User: A binder for this site has to cover exposed hydrophobic side chains while accommodating the acidic and basic residues around them. The target is the lasso peptide biosynthesis B2 protein from Acidicapsa, and the binder is a nanobody.

Target: MRDLLLFLEAYARLIGHDLFLSKNGLAALHGAIKRYPLRSRRRQSISIEHMSYLVDLACAFYPKRAMCLQRSAVLVKMLRRHGVPALLVIGAQKLPFRAHAWVEVEGKIINDRLALRETFLVMEVC

Starting nanobody: QVQLQESGGGLVQPGGSLRLSCAASGTTIRDRYMGWYRQAPGKERELVASISSDDIKMYAESVEGRFTISRDNVKNTLYLQMNSLKPEDTAMYYCRDYNSRSWGQGTQVTVSS

Structure prediction before any mutation:
């Protein structure tokens, strides 16, 4: 039951992310995430790793490809709603040019490869 | 060995202000992920504020707008400025360095008429 509710929340937030971008654009997204509040910790036993997995599962069932920014933004909001101080990190590399987004908690990358800060120049943290 | 010493707690009336300090030794606090936690009697320890390695500050919703976390790299000290204090802010306040997972011994803050 808990996993189903969290999966449905993740899926709804994927939809909300797309709607937000269609109305407000990318620059507004960064501000909105920066202002998204850290709630008091809920009485949840689910691990950060398992929540990241449920977001990835929701992305797998989503009818369009959920890019790294969308996946990471959804995870940050869900973690903050559950009392985890998650940060969205956006980075870029120039050769070849690539932009990437990921989630960090307590200085650790939790939804992607380790050492991303060695590969990407950090452009934004929210 | 990382050691953290909190200070600056005390008794204050509602609406008052206090500034907590956390002096670190055995490491520099520059670019470290650090935070302030509090624990009231009979309650779980809860995050109050954190400051990331990128100086991104995050606050519990209950203290947003009233508390400010900061650090002074020269003095190697983490601060928590607490304004507009309320009786529910009464707790033992702890400093934490996430890298070493170290805690200080705590400093008591009591907000009472």
């Amino acid at each position: 039951m808990r996993d189903l509710l969290l999966f449905l929340e993740a899926y709804a937030r994927l939809i909300g992310h797309d709607l937000f971008l269609s109305k407000n654009g990318l620059a507004a997204l960064h501000g909105a995430i920066k202002r998204y509040p850290l709630r008091s910790r809920r009485r949840q036993s689910i691990s950060i790793e398992h929540m990241s997995y449920l977001v990835d599962l929701a992305c797998a069932f989503y009818p369009k490809r959920a890019m790294c920014l969308q996946r990471s933004a959804v995870l940050v909001k869900m973690l903050r709603r559950h009392g985890v101080p998650a940060l969205l990190v956006i980075g870029a590399q120039k050769l070849p040019f690539r932009a990437h987004a990921w989630v960090e908690v307590e200085g650790k990358i939790i939804n992607d490869r380790l050492a991303l800060r060695e590969t990407f120049l950090v452009m934004e943290v929210c | 060995q990382v050691q953290l010493q909190e200070s600056g707690g005390g008794l204050v009336q509602p609406g008052g202000s206090l500034r907590l300090s956390c002096a670190a030794s055995g490491t520099t606090i520059r670019d470290r992920y650090m935070g302030w936690y509090r624990q009231a009697p009979g309650k779980e320890r809860e995050l109050v504020a954190s400051i990331s390695s990128d100086d991104i500050k995050m606050y519990a919703e209950s203290v947003e707008g009233r508390f400010t976390i900061s650090r002074d790299n020269v003095k190697n000290t983490l601060y928590l400025q607490m304004n507009s204090l309320k009786p529910e802010d009464t707790a033992m306040y702890y400093c934490r360095d996430y890298n070493s997972r170290s805690w200080g011994q705590g400093t008591q803050v009591t907000v009472s008429s």

How do the two meet?

Advisor: All structures and binding outcomes here are computational predictions, and nothing has been measured. The nanobody's CDR2 lies across the target's L38, P85, L87 and V125. Around that patch, binder D54 and E61 form salt bridges with target R117 and R39, while binder Y33 and Y98 rest against target E106. Numbering is sequential along each chain, with no antibody scheme.

User: What happens with D54Y/M58W/Y59R in CDR2?

Advisor: Binder D54 touches target V125 as well as R117, M58 contacts target L38, R80, P85 and L87, and Y59 grazes L38. The variant scores far below the starting design, which remains the current lead. The model finds no reliable placement for the variant. A lost salt bridge or crowding by tryptophan could contribute, but the three effects cannot be separated.

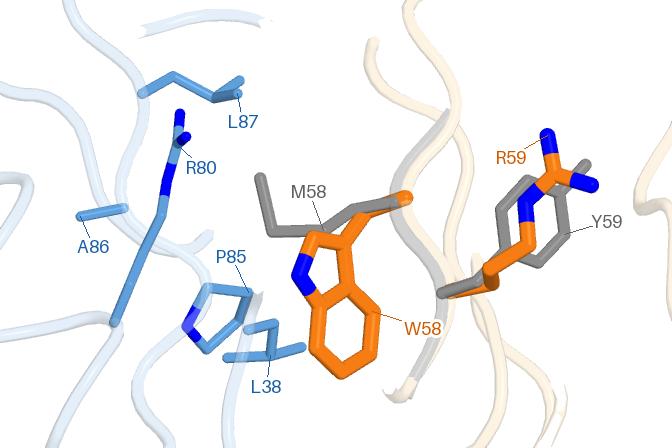
M58W and Y59R are laid onto the earlier pose by target L38, R80, P85 and L87, with old side chains gray, new ones orange and target residues blue. Throughout, dashed lines are the polar contacts of just the one model drawn; the description keeps to bonds found in a majority of the models.

User: And I56V, in the same loop?

Advisor: Binder I56 sits against target L87 and V125. The replacement is predicted to be beneficial, and this variant becomes the current lead. Valine keeps the V125 contact and gives up L87. It is still branched and hydrophobic but one carbon smaller, so it may fit more easily.

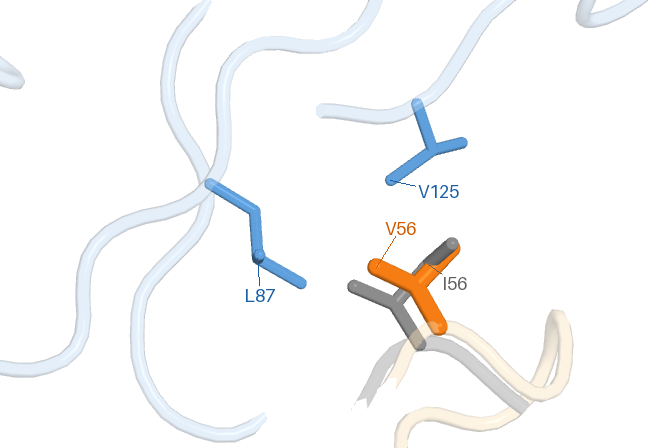
I56V is shown with target L87 and V125.

User: What does R30S do in CDR1?

Advisor: Binder R30 has no lasting contact with the target. Computed binding is essentially unchanged, and the replacement is not kept. Serine finds no partner either, consistent with a position outside the interface.

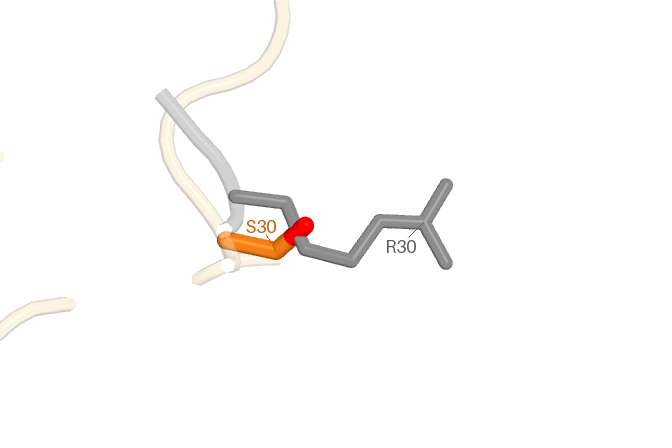
R30S is shown with no target residue near enough to draw.

User: How about M58L/R96K/Y98H?

Advisor: In the current lead, M58 covers target L38, P85 and L87. In CDR3, R96 only brushes target E106, while Y98 leans on it. This variant is expected to be a stronger binder, and all three replacements carry forward. L58 touches target L38 and P85, H98 stays against E106, and K96 has no regular partner. Leucine, less flexible than methionine, may suit the nonpolar patch, though no single replacement can take the credit.

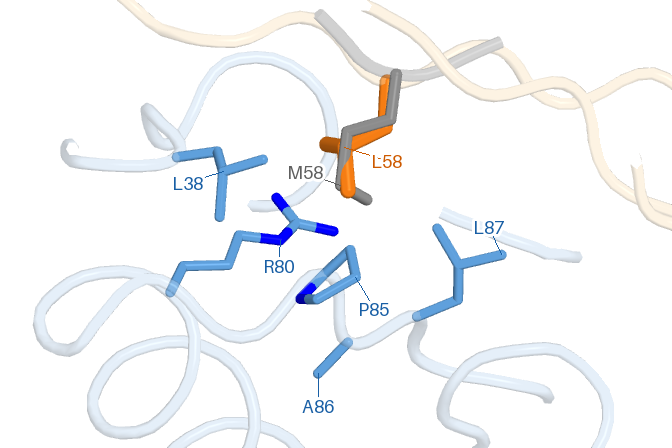
M58L is shown among target L38, R80, P85 and L87.

User: What about Y33A/D54F/Y59H?

Advisor: Binder Y33, in CDR1, contacts target E106, D54 pairs with target R117 and touches V125, and Y59 skims target L38. Computed binding goes down, so the current lead stays. A33 still reaches E106, H59 still skims L38, and F54 lies against target R117, V122 and V125. Binder L58 also trades target L38 for L87. The added packing may not repay the lost salt bridge, although the other replacements could matter too.

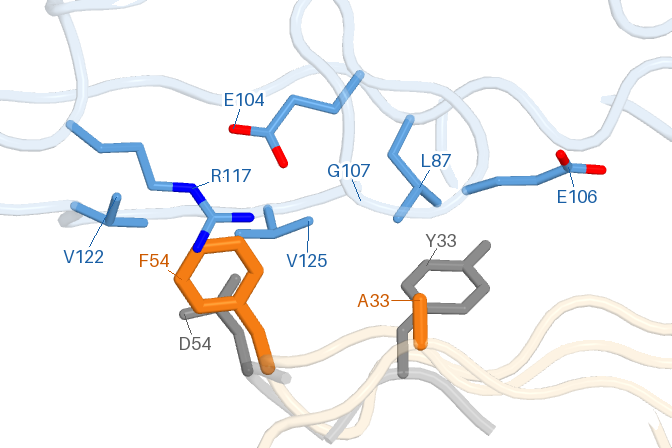
D54F and Y33A are shown with target E106, R117, V122 and V125.

User: What if D54Y is made alone?

Advisor: It removes the aspartate that pairs with target R117 and touches V125. By the model, the variant is less likely to bind, and it is set aside. Y54 hydrogen-bonds to target E104 and contacts V122 and V125. Binder Y33 and S62 gain hydrogen bonds to the target's P85 backbone and S40, respectively, and L58 again swaps target L38 for L87. The likely lesson is that the charge pair is worth more than these additions.

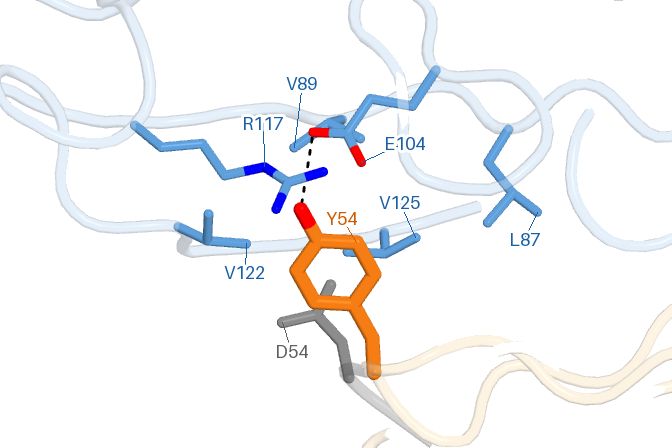
D54Y is shown with target E104, R117, V122 and V125.

User: How does V56E fare?

Advisor: Binder V56 rests on target V125. The replacement is predicted to be strongly deleterious and is dropped. No dependable complex emerges, plausibly because a carboxylate must shed water to sit against a hydrophobic side chain that offers nothing in return.

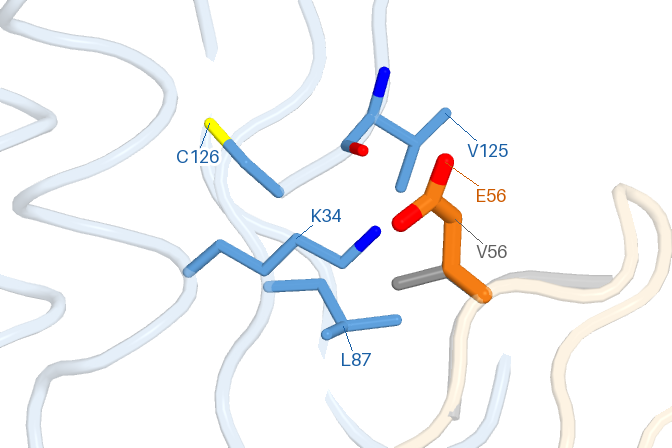
V56E is overlaid on the earlier pose near target K34, L87 and V125.

User: And L58T?

Advisor: Binder L58 lies against target L38 and P85. With threonine, the nanobody is expected to be a much weaker binder, so leucine stays. The new contacts are too uncertain to describe. Threonine is shorter and partly polar, and probably covers this patch poorly.

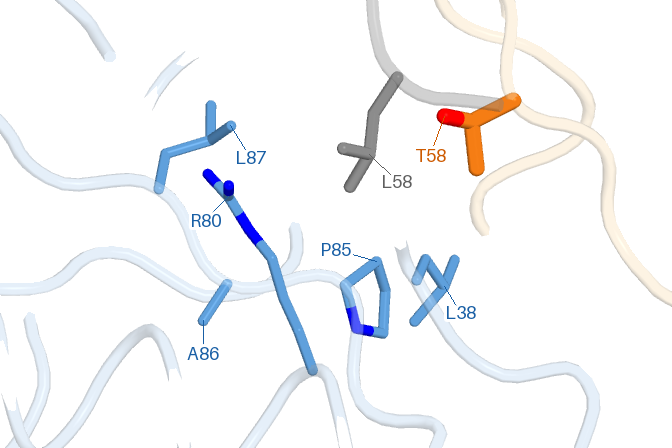
L58T is shown with target L38, P85 and L87.

User: What does L58G do at that position?

Advisor: It deletes the side chain that meets target L38 and P85. The variant scores far below the current lead and is discarded. It has no well-defined binding mode. Glycine may loosen the backbone, but loss of hydrophobic coverage would account for both this result and the one for threonine.

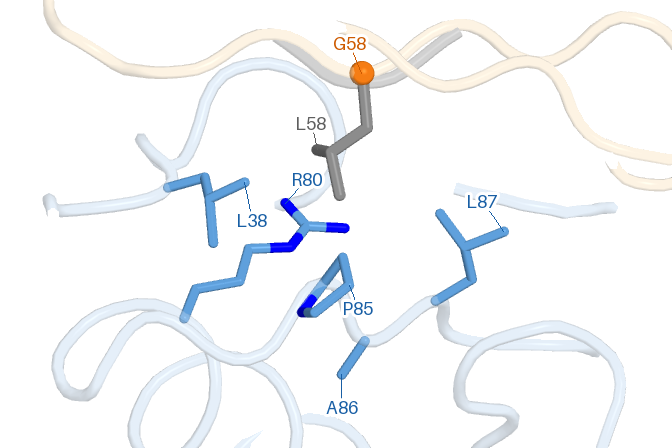
L58G is laid onto the earlier pose beside target L38, P85 and L87.

User: What about S52A, also in CDR2?

Advisor: Binder S52 makes only glancing contact with target L87. Computed binding falls sharply, and serine is retained. The model cannot place the variant with confidence, and so faint a contact does not explain the loss. The hydroxyl might support the loop's shape, but that is conjecture.

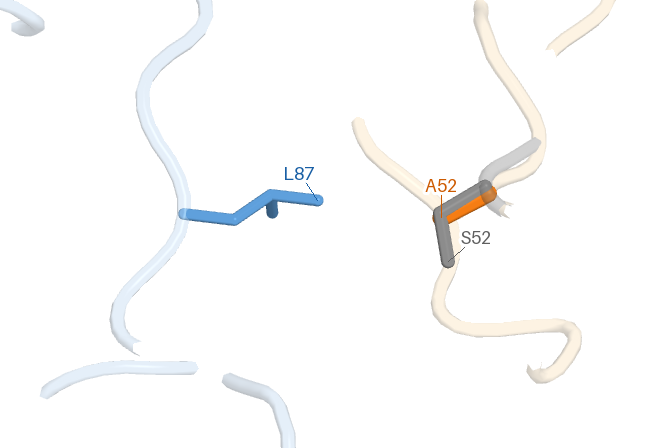
S52A is overlaid on the earlier pose next to target L87.

User: How does R101E in CDR3 compare?

Advisor: Binder R101 makes no persistent contact with the target. The variant scores above the current lead and takes its place. E101 makes none either, so contacts do not explain the gain. The target is rich in basic residues, and reversing this charge may improve long-range electrostatics.

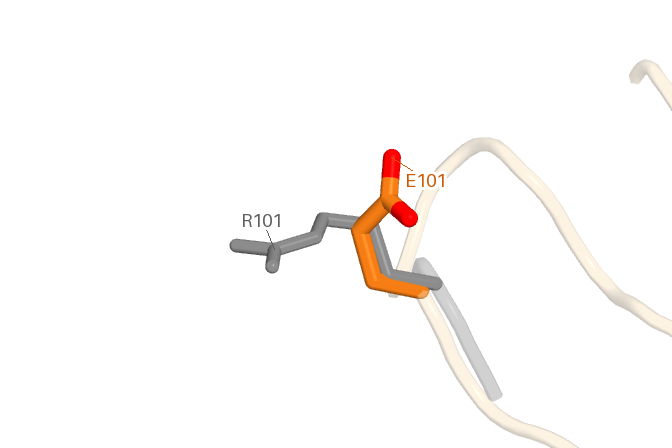
R101E is shown with no target residue within drawing range.

User: With E101 in place, what does D54Y do?

Advisor: Binder D54 still pairs with target R117 and touches V125. The replacement is again predicted to be deleterious and is not adopted. Tyrosine hydrogen-bonds to target E104 and lies against V122 and V125, as before. The same result in two backgrounds supports the inference that a negative charge is preferred beside R117.

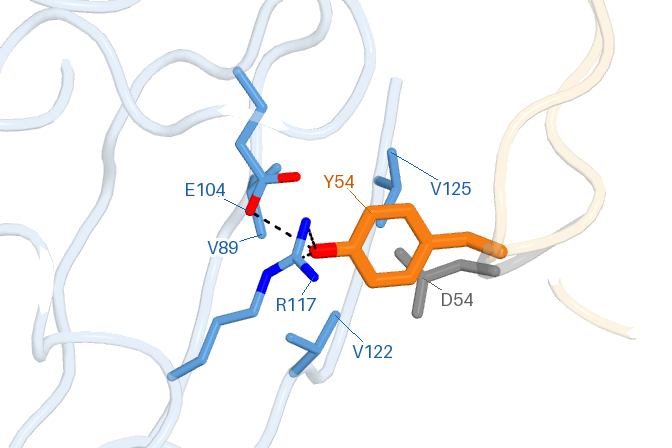
D54Y is shown amid target V89, E104, R117, V122 and V125.

User: What comes of Y33G/S53E/L58V?

Advisor: Binder Y33 leans on target E106, S53 in CDR2 just reaches target R117, and L58 covers target L38 and P85. The model makes this variant far less likely to bind, and none of it is kept. No trustworthy arrangement is found. Two contacting side chains shrink at once, which may be the cause, but the new glutamate's effect is unresolved.

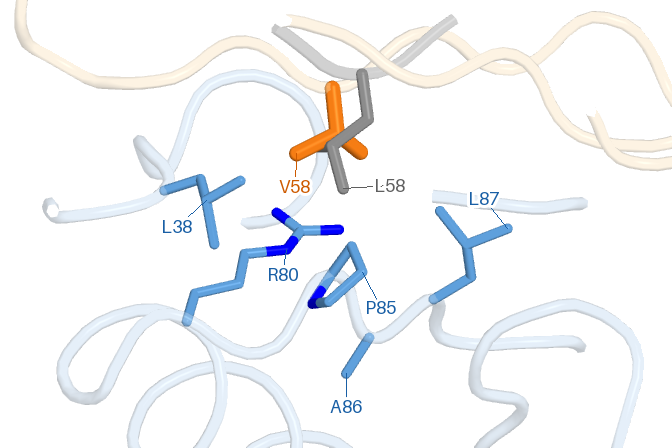
L58V is shown with target L38, R80, P85 and L87.

User: And N99D in CDR3?

Advisor: Binder N99 has no stable partner on the target. The replacement is predicted to be neutral, leaving the current lead unchanged. Aspartate gains no contact. If charge explains the result at binder position 101, adding an acid evidently does not help equally everywhere.

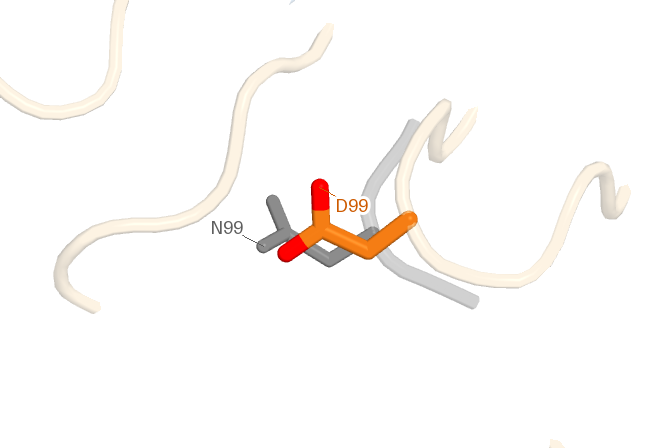
N99D is shown without target residues, as none is close enough.

User: What happens with K57P?

Advisor: Binder K57 sits between V56 and L58 in CDR2, without steadily touching the target. Computed binding goes up, making this variant the current lead. Proline has no steady contact either, so the benefit seems indirect. It may stiffen the backbone between two contacting residues, and it also removes a positive charge near a basic target.

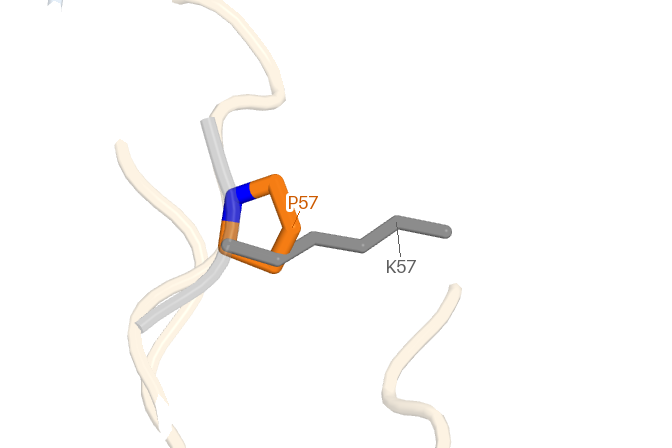
K57P is shown with no target residue close enough to include.

User: How about Y33M?

Advisor: Binder Y33 now lies against target E106 and G107. The variant is expected to be a far weaker binder, so tyrosine stays. Methionine keeps E106 but loses G107, while binder L47 and L58 pick up target L38 and R80, respectively. A broad, flat ring probably fits this target loop better than a flexible chain does.

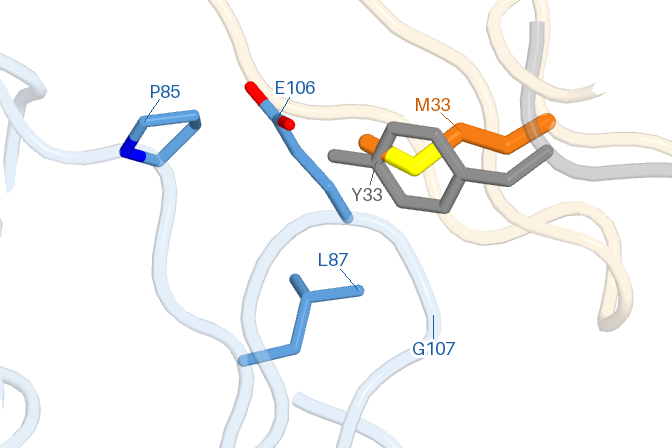
Y33M is shown with target P85, L87, E106 and G107.

User: And R32H/D54Y/V56G?

Advisor: Binder R32, in CDR1, has no regular target contact, D54 pairs with target R117, and both D54 and V56 touch target V125. The combination scores far below the current lead and is rejected. Its position on the target is uncertain. D54Y is already unfavorable alone, and stripping away the valine side chain may add to the cost, while the part played by R32H is unknown.

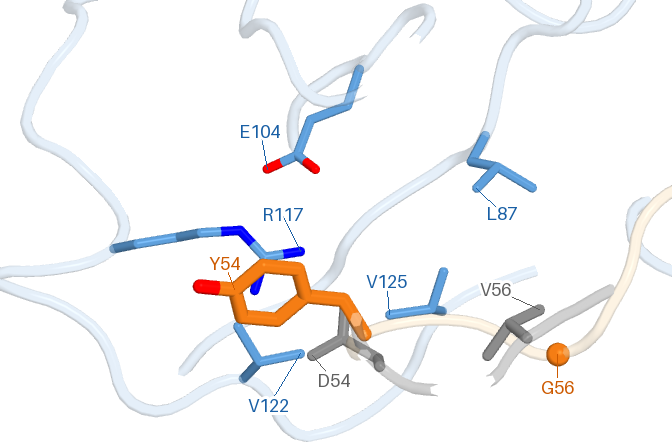
D54Y and V56G are laid onto the earlier pose near target L87, E104, R117 and V125.

User: Which design comes out best overall?

Advisor: The nanobody carrying I56V/K57P/M58L/R96K/Y98H/R101E. It is expected to be a much stronger binder than the start, and its interface is modelled with confidence.

Final sequence: QVQLQESGGGLVQPGGSLRLSCAASGTTIRDRYMGWYRQAPGKERELVASISSDDVPLYAESVEGRFTISRDNVKNTLYLQMNSLKPEDTAMYYCKDHNSESWGQGTQVTVSS

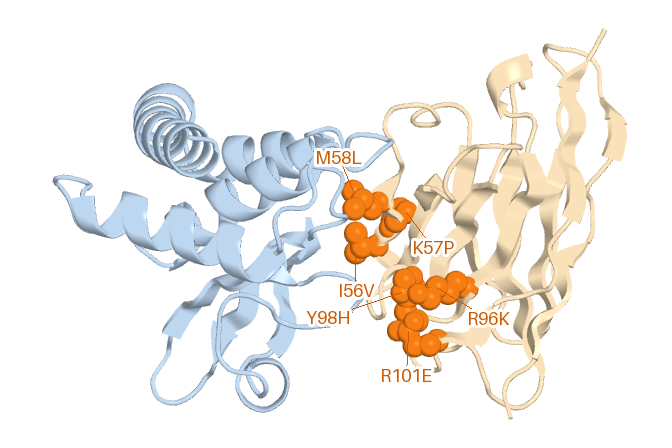
The whole final complex has the target in pale blue and the binder in pale orange, with side chains that differ from the start as orange spheres.

User: So what does this target want from a binder?

Advisor: The predictions favor moderately sized aliphatic side chains on the hydrophobic patch: binder L58 against target L38, P85 and L87, and V56 against target V125. Beside them, they favor aspartate at binder position 54 to pair with target R117, and tyrosine at 33 over target E106 and G107, with H98 also touching E106.

The framework contributes too, although no variant probes it. Binder L47 meets target P85, A60 and S62 engage target S40, and E61 forms a backbone hydrogen bond with target L38 and a salt bridge with R39. Away from the main contacts, the predictions favor binder P57 and E101, and keeping S52.

They argue against an aromatic ring at binder position 54 even when it adds contacts, glutamate at 56, threonine or glycine at 58, methionine at 33 and alanine at 52.